Swapping side chains on a minibinder for a Yersinia protein

A tryptophan in a loop, with tyrosines nearby, marks the binding site on this target, a putative tail fiber assembly protein from Yersinia. Everything said here about structures and binding comes from computed predictions, not measurements.

The target sequence: MTTYIYSAKNNAFFPVDYLDDYSHWDLSDAVEVSDGVAMEFMGGAPIGKVRAAGVDGHPCWTDKPPALPLSDDELASLARQYRDAFIVATDNMMVSDYSIDDIPLTSTQRTELTVTRAAYRSWPTLAGWPLIELPVIGESDKSRWLLIEAVNNGYVVPEWPPEFR

The starting binder, 81 residues long: MLTVKSLRLEGNRAYISFYDLRGNLHSIEVLKDSVKQSFERDDEIHFIVEDDDGNNNLFKASKDSEVYDRVAAFLEAYGYR

A model of the two together, with the target as the first chain:
Amino acid sequence: MTTYIYSAKNNAFFPVDYLDDYSHWDLSDAVEVSDGVAMEFMGGAPIGKVRAAGVDGHPCWTDKPPALPLSDDELASLARQYRDAFIVATDNMMVSDYSIDDIPLTSTQRTELTVTRAAYRSWPTLAGWPLIELPVIGESDKSRWLLIEAVNNGYVVPEWPPEFR
Amino acid sequence: MLTVKSLRLEGNRAYISFYDLRGNLHSIEVLKDSVKQSFERDDEIHFIVEDDDGNNNLFKASKDSEVYDRVAAFLEAYGYR
């Protein structure tokens, strides 16, 4: 197992045998840690804990601070990111020769695509925004092709608006 | 160093799953522009990324791994320039 040093200032472990790769980092505060310490603290934190530097410069687990509520500006920014994610995931479908399994989009599909993208673009203008649901993709819950194709292009359906807890 | 298993981009975030030194699978979520360093060595790509908790995580991916192309694309597009 590679020997590691822990830098409290950087909250990071660096492999001793390869320190030349990290010459840009200020490691003057680093301490050598046992294999057991490296194995425990380089992995995922226990539930409710976060890695921090102890007063002795060694890693420790401390209580994770409670999440702060998002500000109005942060909520608006995040909402625009979710709107943009759909637009980005469907941009390639707007080319005239776009095909699914070598079959071009039908005129009905093109209309559904265009209408849905327009709904997403106008979403920030609706009453109650940003804490309203994203527009429906395609027709109601009956049009699966657009959602499926967006997901195939990398779209991840967000959970929005956030629960207030 | 932590071995990357998968990397997925969503919005302004990257989701990285990795094996720890014990071989256990973990994941973190980081901002796309949180990469602090990247380089190639010995047919591996290495990078350091800061997570939301202030941890700097040292990752690697072999050029032979299935995840390599995705890691390389991430670093070219959003990480180190």

Each design makes one or more swaps in the incumbent, the best binder so far, and is compared with it. Swaps always refer to binder residues.

1. Is the L58A variant predicted to retain less affinity than the starting binder? Yes, it retains less. In strand 6, L58 lies against the target's F14 and Y22, whereas alanine only grazes target F13. The short side chain probably leaves these aromatic rings without a partner, so leucine stays.

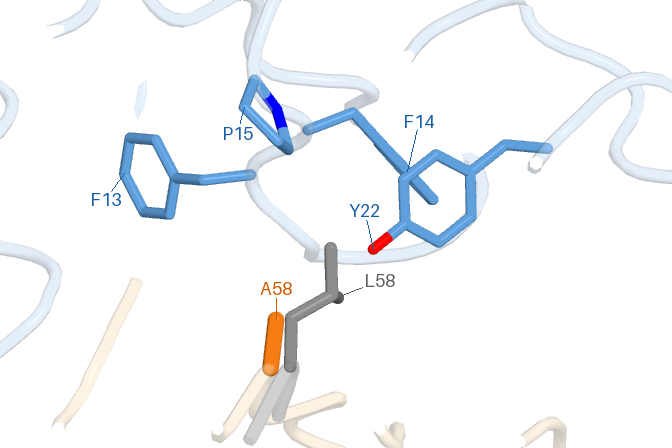
L58A beside target F13, F14, P15 and Y22, with the old side chain gray, the new one orange and target residues blue. The close-ups each come from a single predicted structure, whose polar contacts are dashed; the text goes by what most predictions agree on, which may be fewer bonds.

2. Determine whether predicted binding rises after R8Y, Q37M and G54V. No, it falls steeply, and the complex can no longer be modelled with confidence. Binder R8 had no steady contact, G54 brushed target N10 and N11, and Q37 hydrogen-bonded to target W25 and the backbone of D21. Methionine cannot replace those bonds, and valine restricts a backbone that glycine leaves flexible. Either could matter, but no swap is isolated.

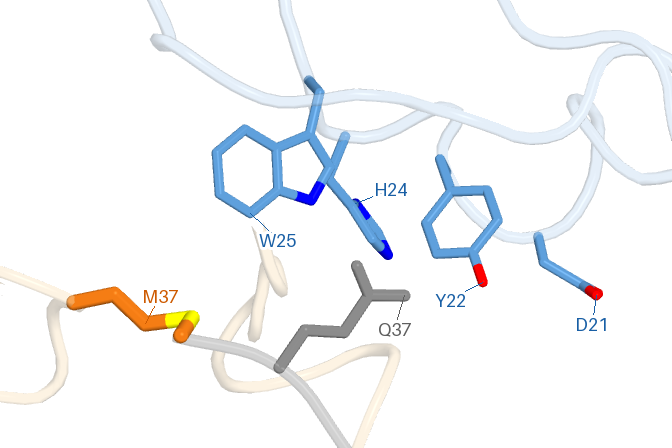
Q37M, laid onto the earlier pose, with target D21, Y22, H24 and W25.

3. What do F18Y, D53Y and L58N do to the predicted strength of the complex? They strengthen it. Binder Y53, in a loop, keeps the aspartate's contact with target V50 and extends to K64 and P65, whose aliphatic carbons suit a ring. N58 trades leucine's nonpolar contacts for a hydrogen bond to target Y22, which alanine could not offer. Binder Y18 skims target G43 and G44, where phenylalanine skimmed M42. The credit cannot be divided, and all three swaps enter the new incumbent.

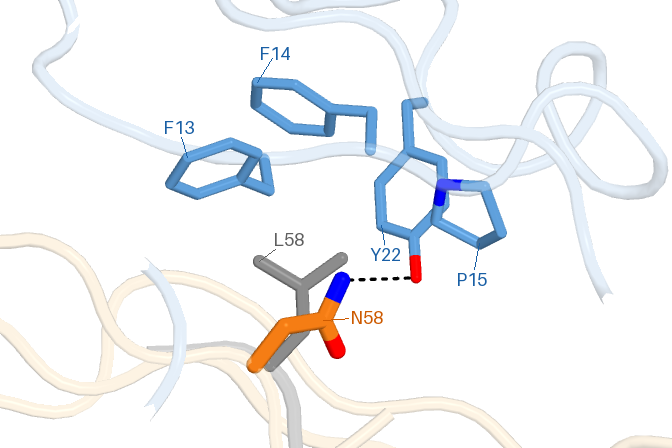
L58N with target F13, F14, P15 and Y22.

4. After N55A, is the binder expected to bind more or less avidly? More avidly, it seems. In strand 6, N55 hydrogen-bonds to target N11 and rests against R51, while alanine hardly reaches either. Binder Y18 gains a hydrogen bond to the backbone of target G44, but binder D20, H26 and D42 each lose an interaction. The contacts do not readily explain the gain. A55 is carried forward in the new incumbent.

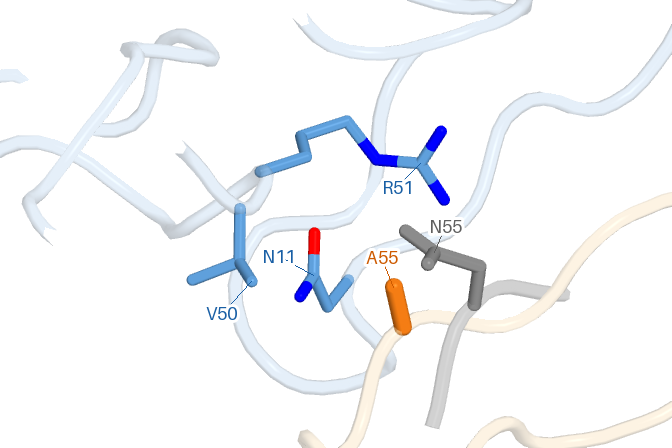
N55A with target N11, V50 and R51.

5. Is the S17E variant predicted to improve on the incumbent? No, they are roughly equal. Neither serine nor glutamate at this strand 2 position touches the target steadily, so the added charge has no evident partner. The incumbent stands.

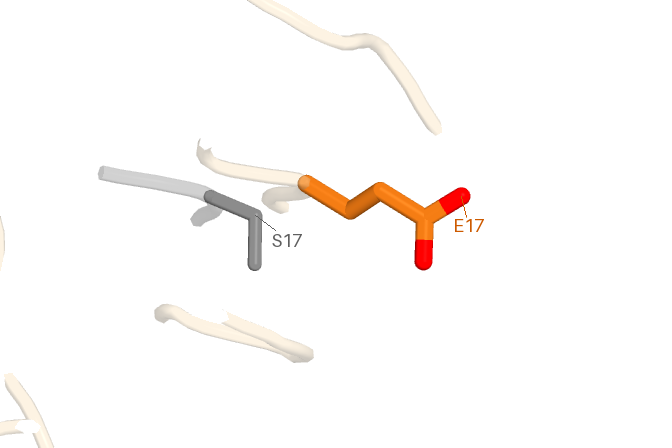
S17E, with no target residue near enough to draw.

6. Does H46F make the modelled binder stickier? No, it is about equally sticky. In strand 5, histidine grazes target Y22, while phenylalanine settles against target Y18. Binder L21 also gains contact with target M1, and R41 loses its packing against target D21. The new aromatic contact brings no net benefit, and H46 stays.

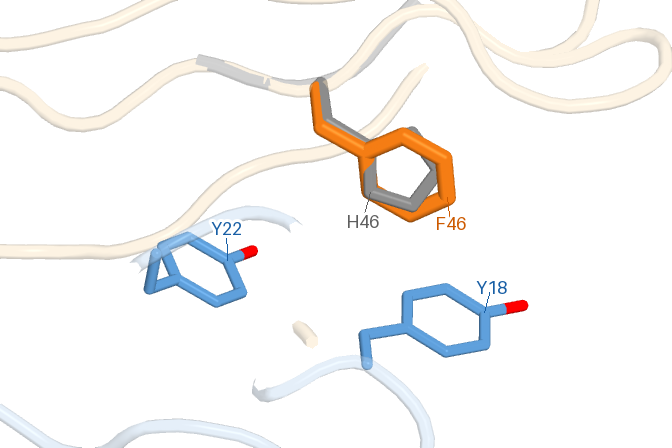
H46F with target Y18 and Y22.

7. With R22M, S34G and K36R, is the binder predicted to retain less affinity? No, it retains about the same. Binder M22 meets target M39 as arginine did, and R36 lies against target W25 as lysine did. Loop position 34 has no steady contact either way. Binder Y18 loses its bond to target G44 at no apparent cost. None of these swaps is kept.

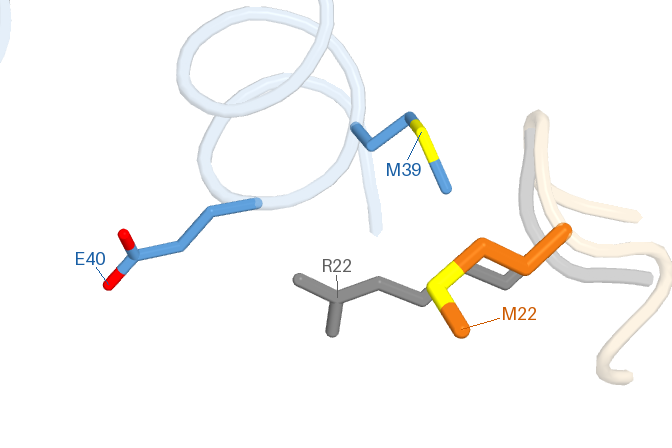
R22M with target M39 and E40.

8. Determine whether predicted binding rises after R22K, A55N and N56Q. No, it falls. Binder K22 still meets target M39, and N55 recovers its contacts with target N11 and R51, but this undoes a favorable swap. In strand 6, Q56 keeps most of asparagine's interactions, including the backbone pairing with target N11, yet loses the hydrogen bond to the backbone of target N10. The longer side chain may misplace its amide, though the reversal at 55 could account for the drop alone.

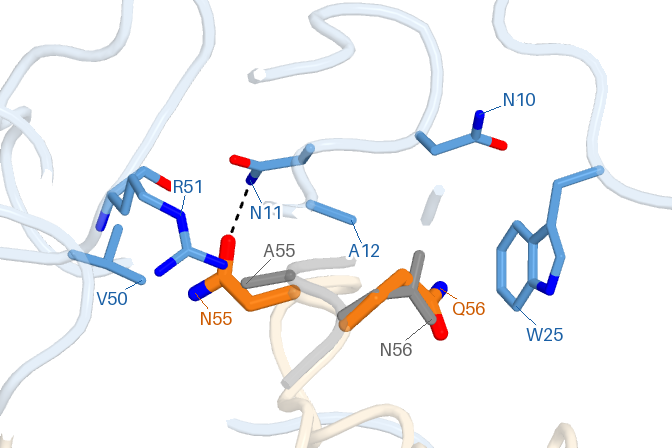
N56Q and A55N with target N10, N11, A12, W25, V50 and R51.

9. What do R22M, H46F and E76R do to the computed strength of the complex? Nothing notable. Binder M22 again touches target M39, and F46 again finds target Y18. Position 76, in the binder's helix, has no steady contact with either charge. The incumbent stands.

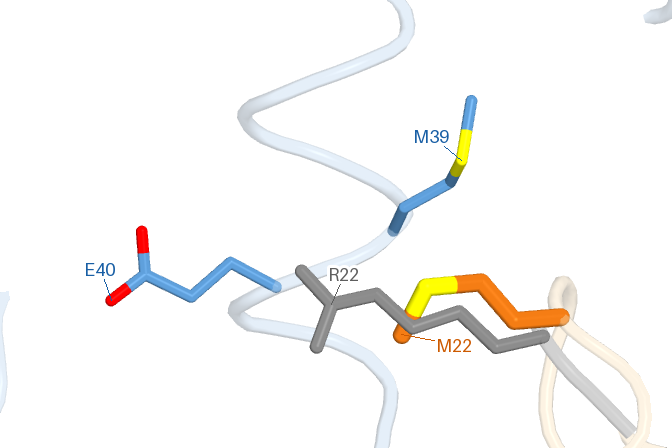
R22M beside target M39 and E40.

10. After R22M alone, is binding expected to be more or less avid? Apparently neither. Both side chains at this loop position lie against target M39. This suggests that the contact uses arginine's hydrocarbon stem and does not need its charge. R22 stays.

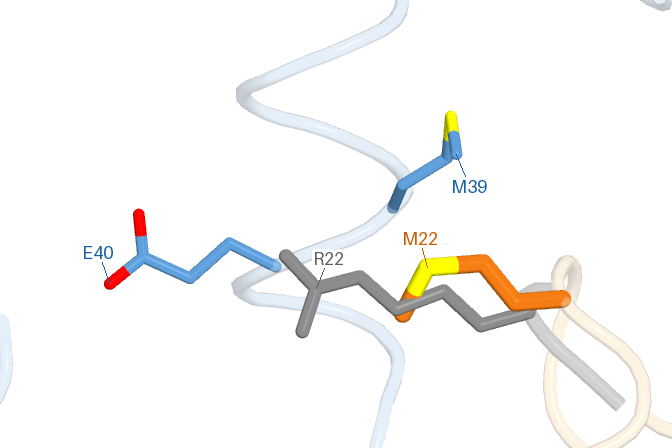
R22M near target M39 and E40.

11. Is the K36R variant predicted to be an improvement? No, it is roughly equal. Lysine and arginine both reach from strand 4 to target W25. Each offers the indole ring a long stem and a positive tip, so they plausibly do the same job. K36 stays.

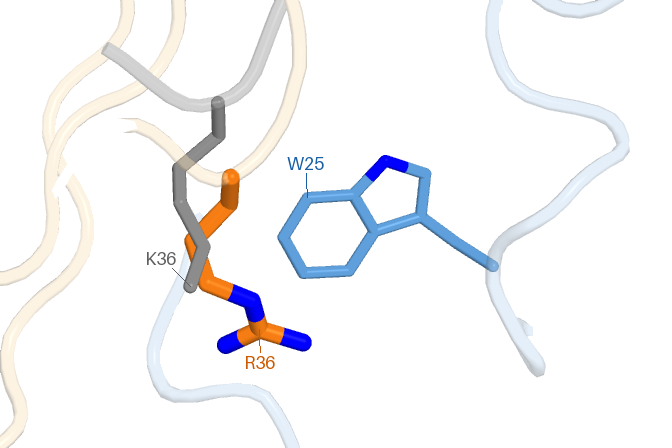
K36R with target W25.

12. Do R8E, E10F and R22K make the binder stickier in the model? No, it is about as sticky as before. In strand 1, position 8 still lacks a steady contact, while F10 reaches target Q81, outside the main site. Binder K22 keeps the contact with target M39, and N57 gains a hydrogen bond to target R51. The added contacts yield no net gain, and the incumbent stands.

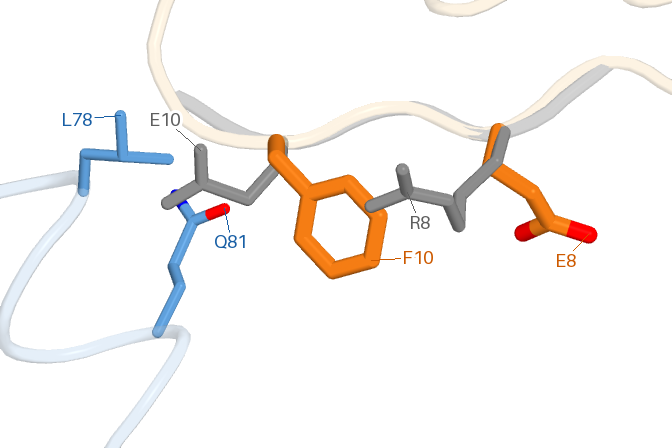
E10F and R8E with target L78 and Q81, the old binder laid onto the new pose.

13. Is the D42A variant predicted to retain less affinity? No, it retains about the same. This loop aspartate only brushes target Y18, and alanine has no steady contact, so there seems little to lose. The pose does shift, and binder R41 stops packing against target D21. D42 stays.

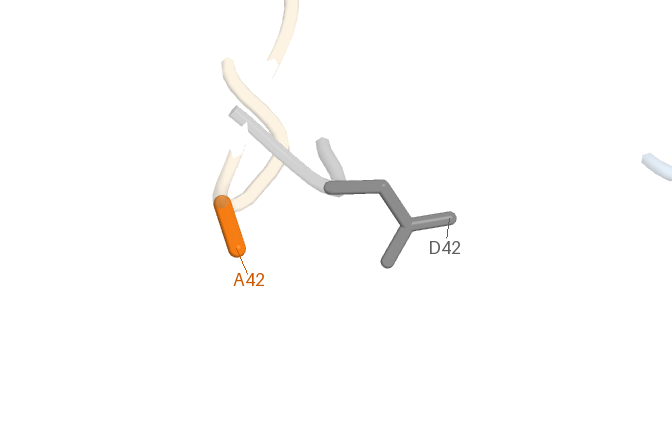
D42A, the old binder laid onto the new pose, with no target residue near enough to draw.

14. Determine whether predicted binding rises after F39L. No, it stays flat. In strand 4, F39 spans target D21 and Y22, while leucine reaches only D21. The ring's contact with the tyrosine appears dispensable, though the incumbent keeps it.

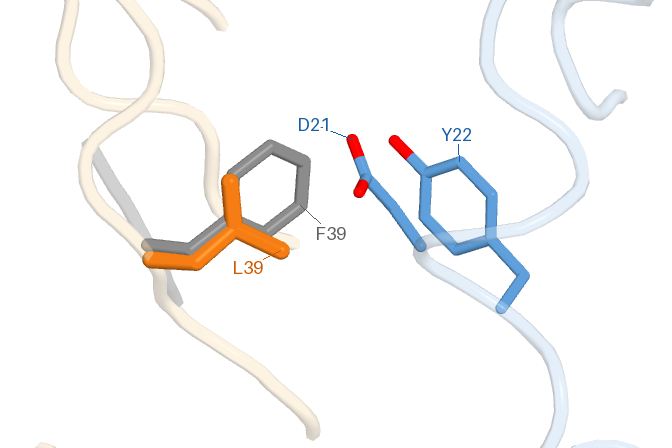
F39L with target D21 and Y22.

15. What do K36E, F39Y and R41N do to the predicted strength of the complex? Very little. Binder E36 still rests against target W25 despite its reversed charge, and Y39 touches D21 but not Y22. N41 gives up arginine's salt bridge to target D21 and merely grazes target Y18. New contacts from binder Y18, Q37 and A55 may compensate, or the salt bridge may be worth little, as is common at protein surfaces. The incumbent stands.

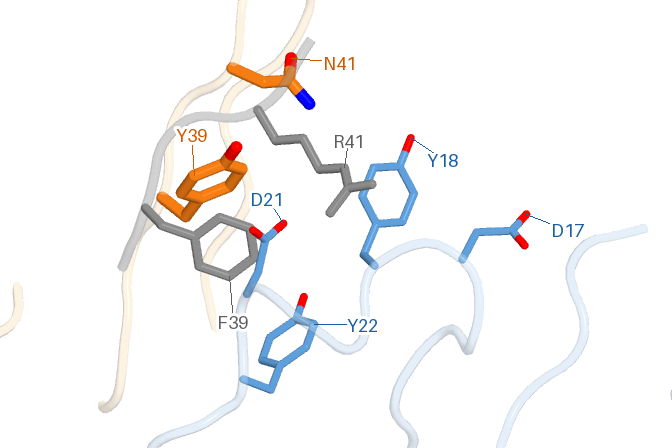
F39Y and R41N with target D17, Y18, D21 and Y22.

16. After F39G, is the binder expected to bind more or less avidly? Binding looks unchanged. Glycine loses the contacts with both target D21 and Y22, while binder Q37 gains packing against target W25. With leucine, tyrosine and glycine all tolerated, position 39 seems to contribute little despite sitting in the interface. F39 stays.

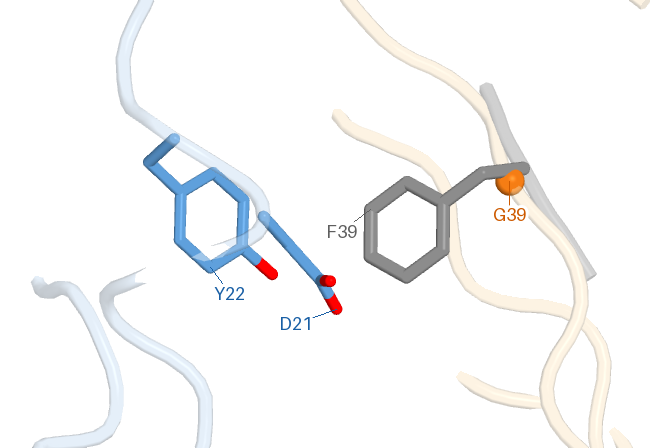
F39G with target D21 and Y22.

17. Is the variant with L2I, Q37R and G54E predicted to be an improvement? No, it is a step backward. In strand 1, I2 keeps target M42 but loses G43. Binder R37 still bonds to the backbone of target D21 and touches Y22, but it lies against W25 without glutamine's hydrogen bond. E54 adds a backbone hydrogen bond to target N11. The lost bond to W25 is a plausible cause, but both designs that replace Q37 also replace G54, so the blame is unresolved.

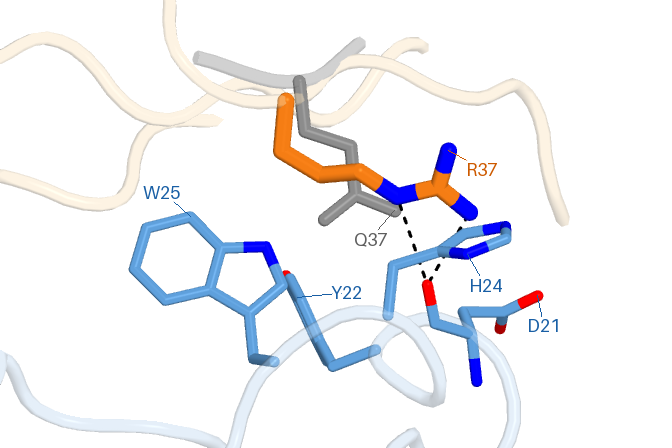
Q37R with target D21, Y22, H24 and W25.

18. Does L21I make the modelled binder stickier? No, it is about equally sticky. From its loop, L21 covers A38, M39 and M42 on a target helix. Isoleucine misses M42 but keeps the others, apparently enough for this nonpolar patch. L21 stays.

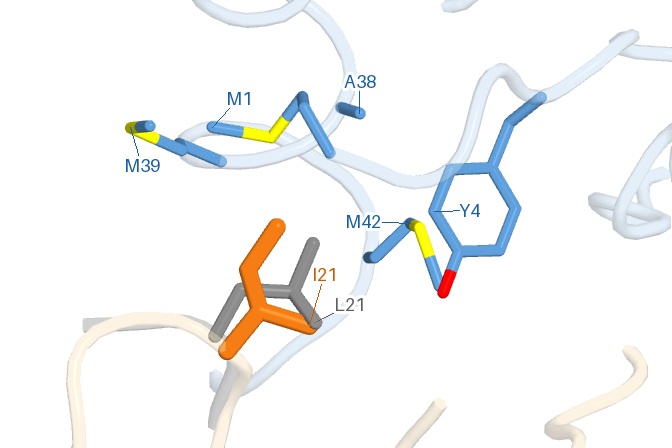
L21I with target M1, Y4, A38, M39 and M42.

The best binder overall is design 4, which carries F18Y, D53Y, N55A and L58N. It is predicted to bind better than the start, with a confidently modelled interface.

Its sequence: MLTVKSLRLEGNRAYISYYDLRGNLHSIEVLKDSVKQSFERDDEIHFIVEDDYGANNNFKASKDSEVYDRVAAFLEAYGYR

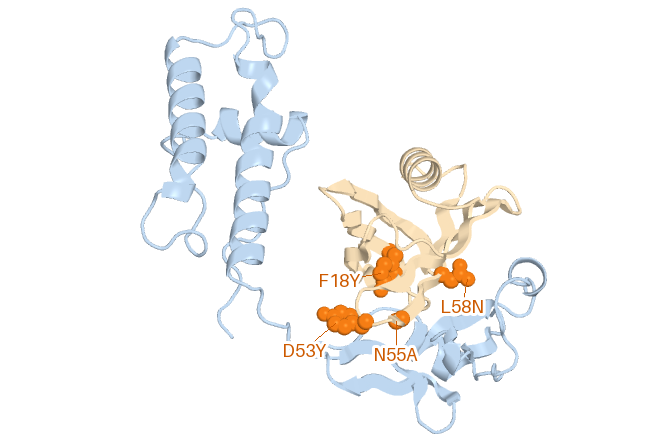
The final complex, with the target pale blue, the binder pale orange and the side chains that differ from the start as orange spheres.

The predictions favor a binder that engages the target's Y22 and W25 while pairing its backbone with target N11. At binder position 58, they favor a side chain that reaches Y22: asparagine hydrogen-bonds to it and leucine rests against it, whereas alanine falls short. They favor alanine over asparagine at 55. The best design also has tyrosine at 53, against target V50, K64 and P65, and at 18, beside target G44, though these arrived only together with N58.

Binder Q37 and N56 place amides where they can hydrogen-bond to the target. Replacing them, or G54, is best avoided, with the caution that each was changed only alongside other swaps. Binder L2 and L21 cover the target's M42 and nearby residues, and isoleucine also serves at 21. Positions 22 and 36 accept several long side chains, and 39 even accepts glycine. Extra contacts from 10 or 46, and charge changes away from the interface, bring no predicted gain.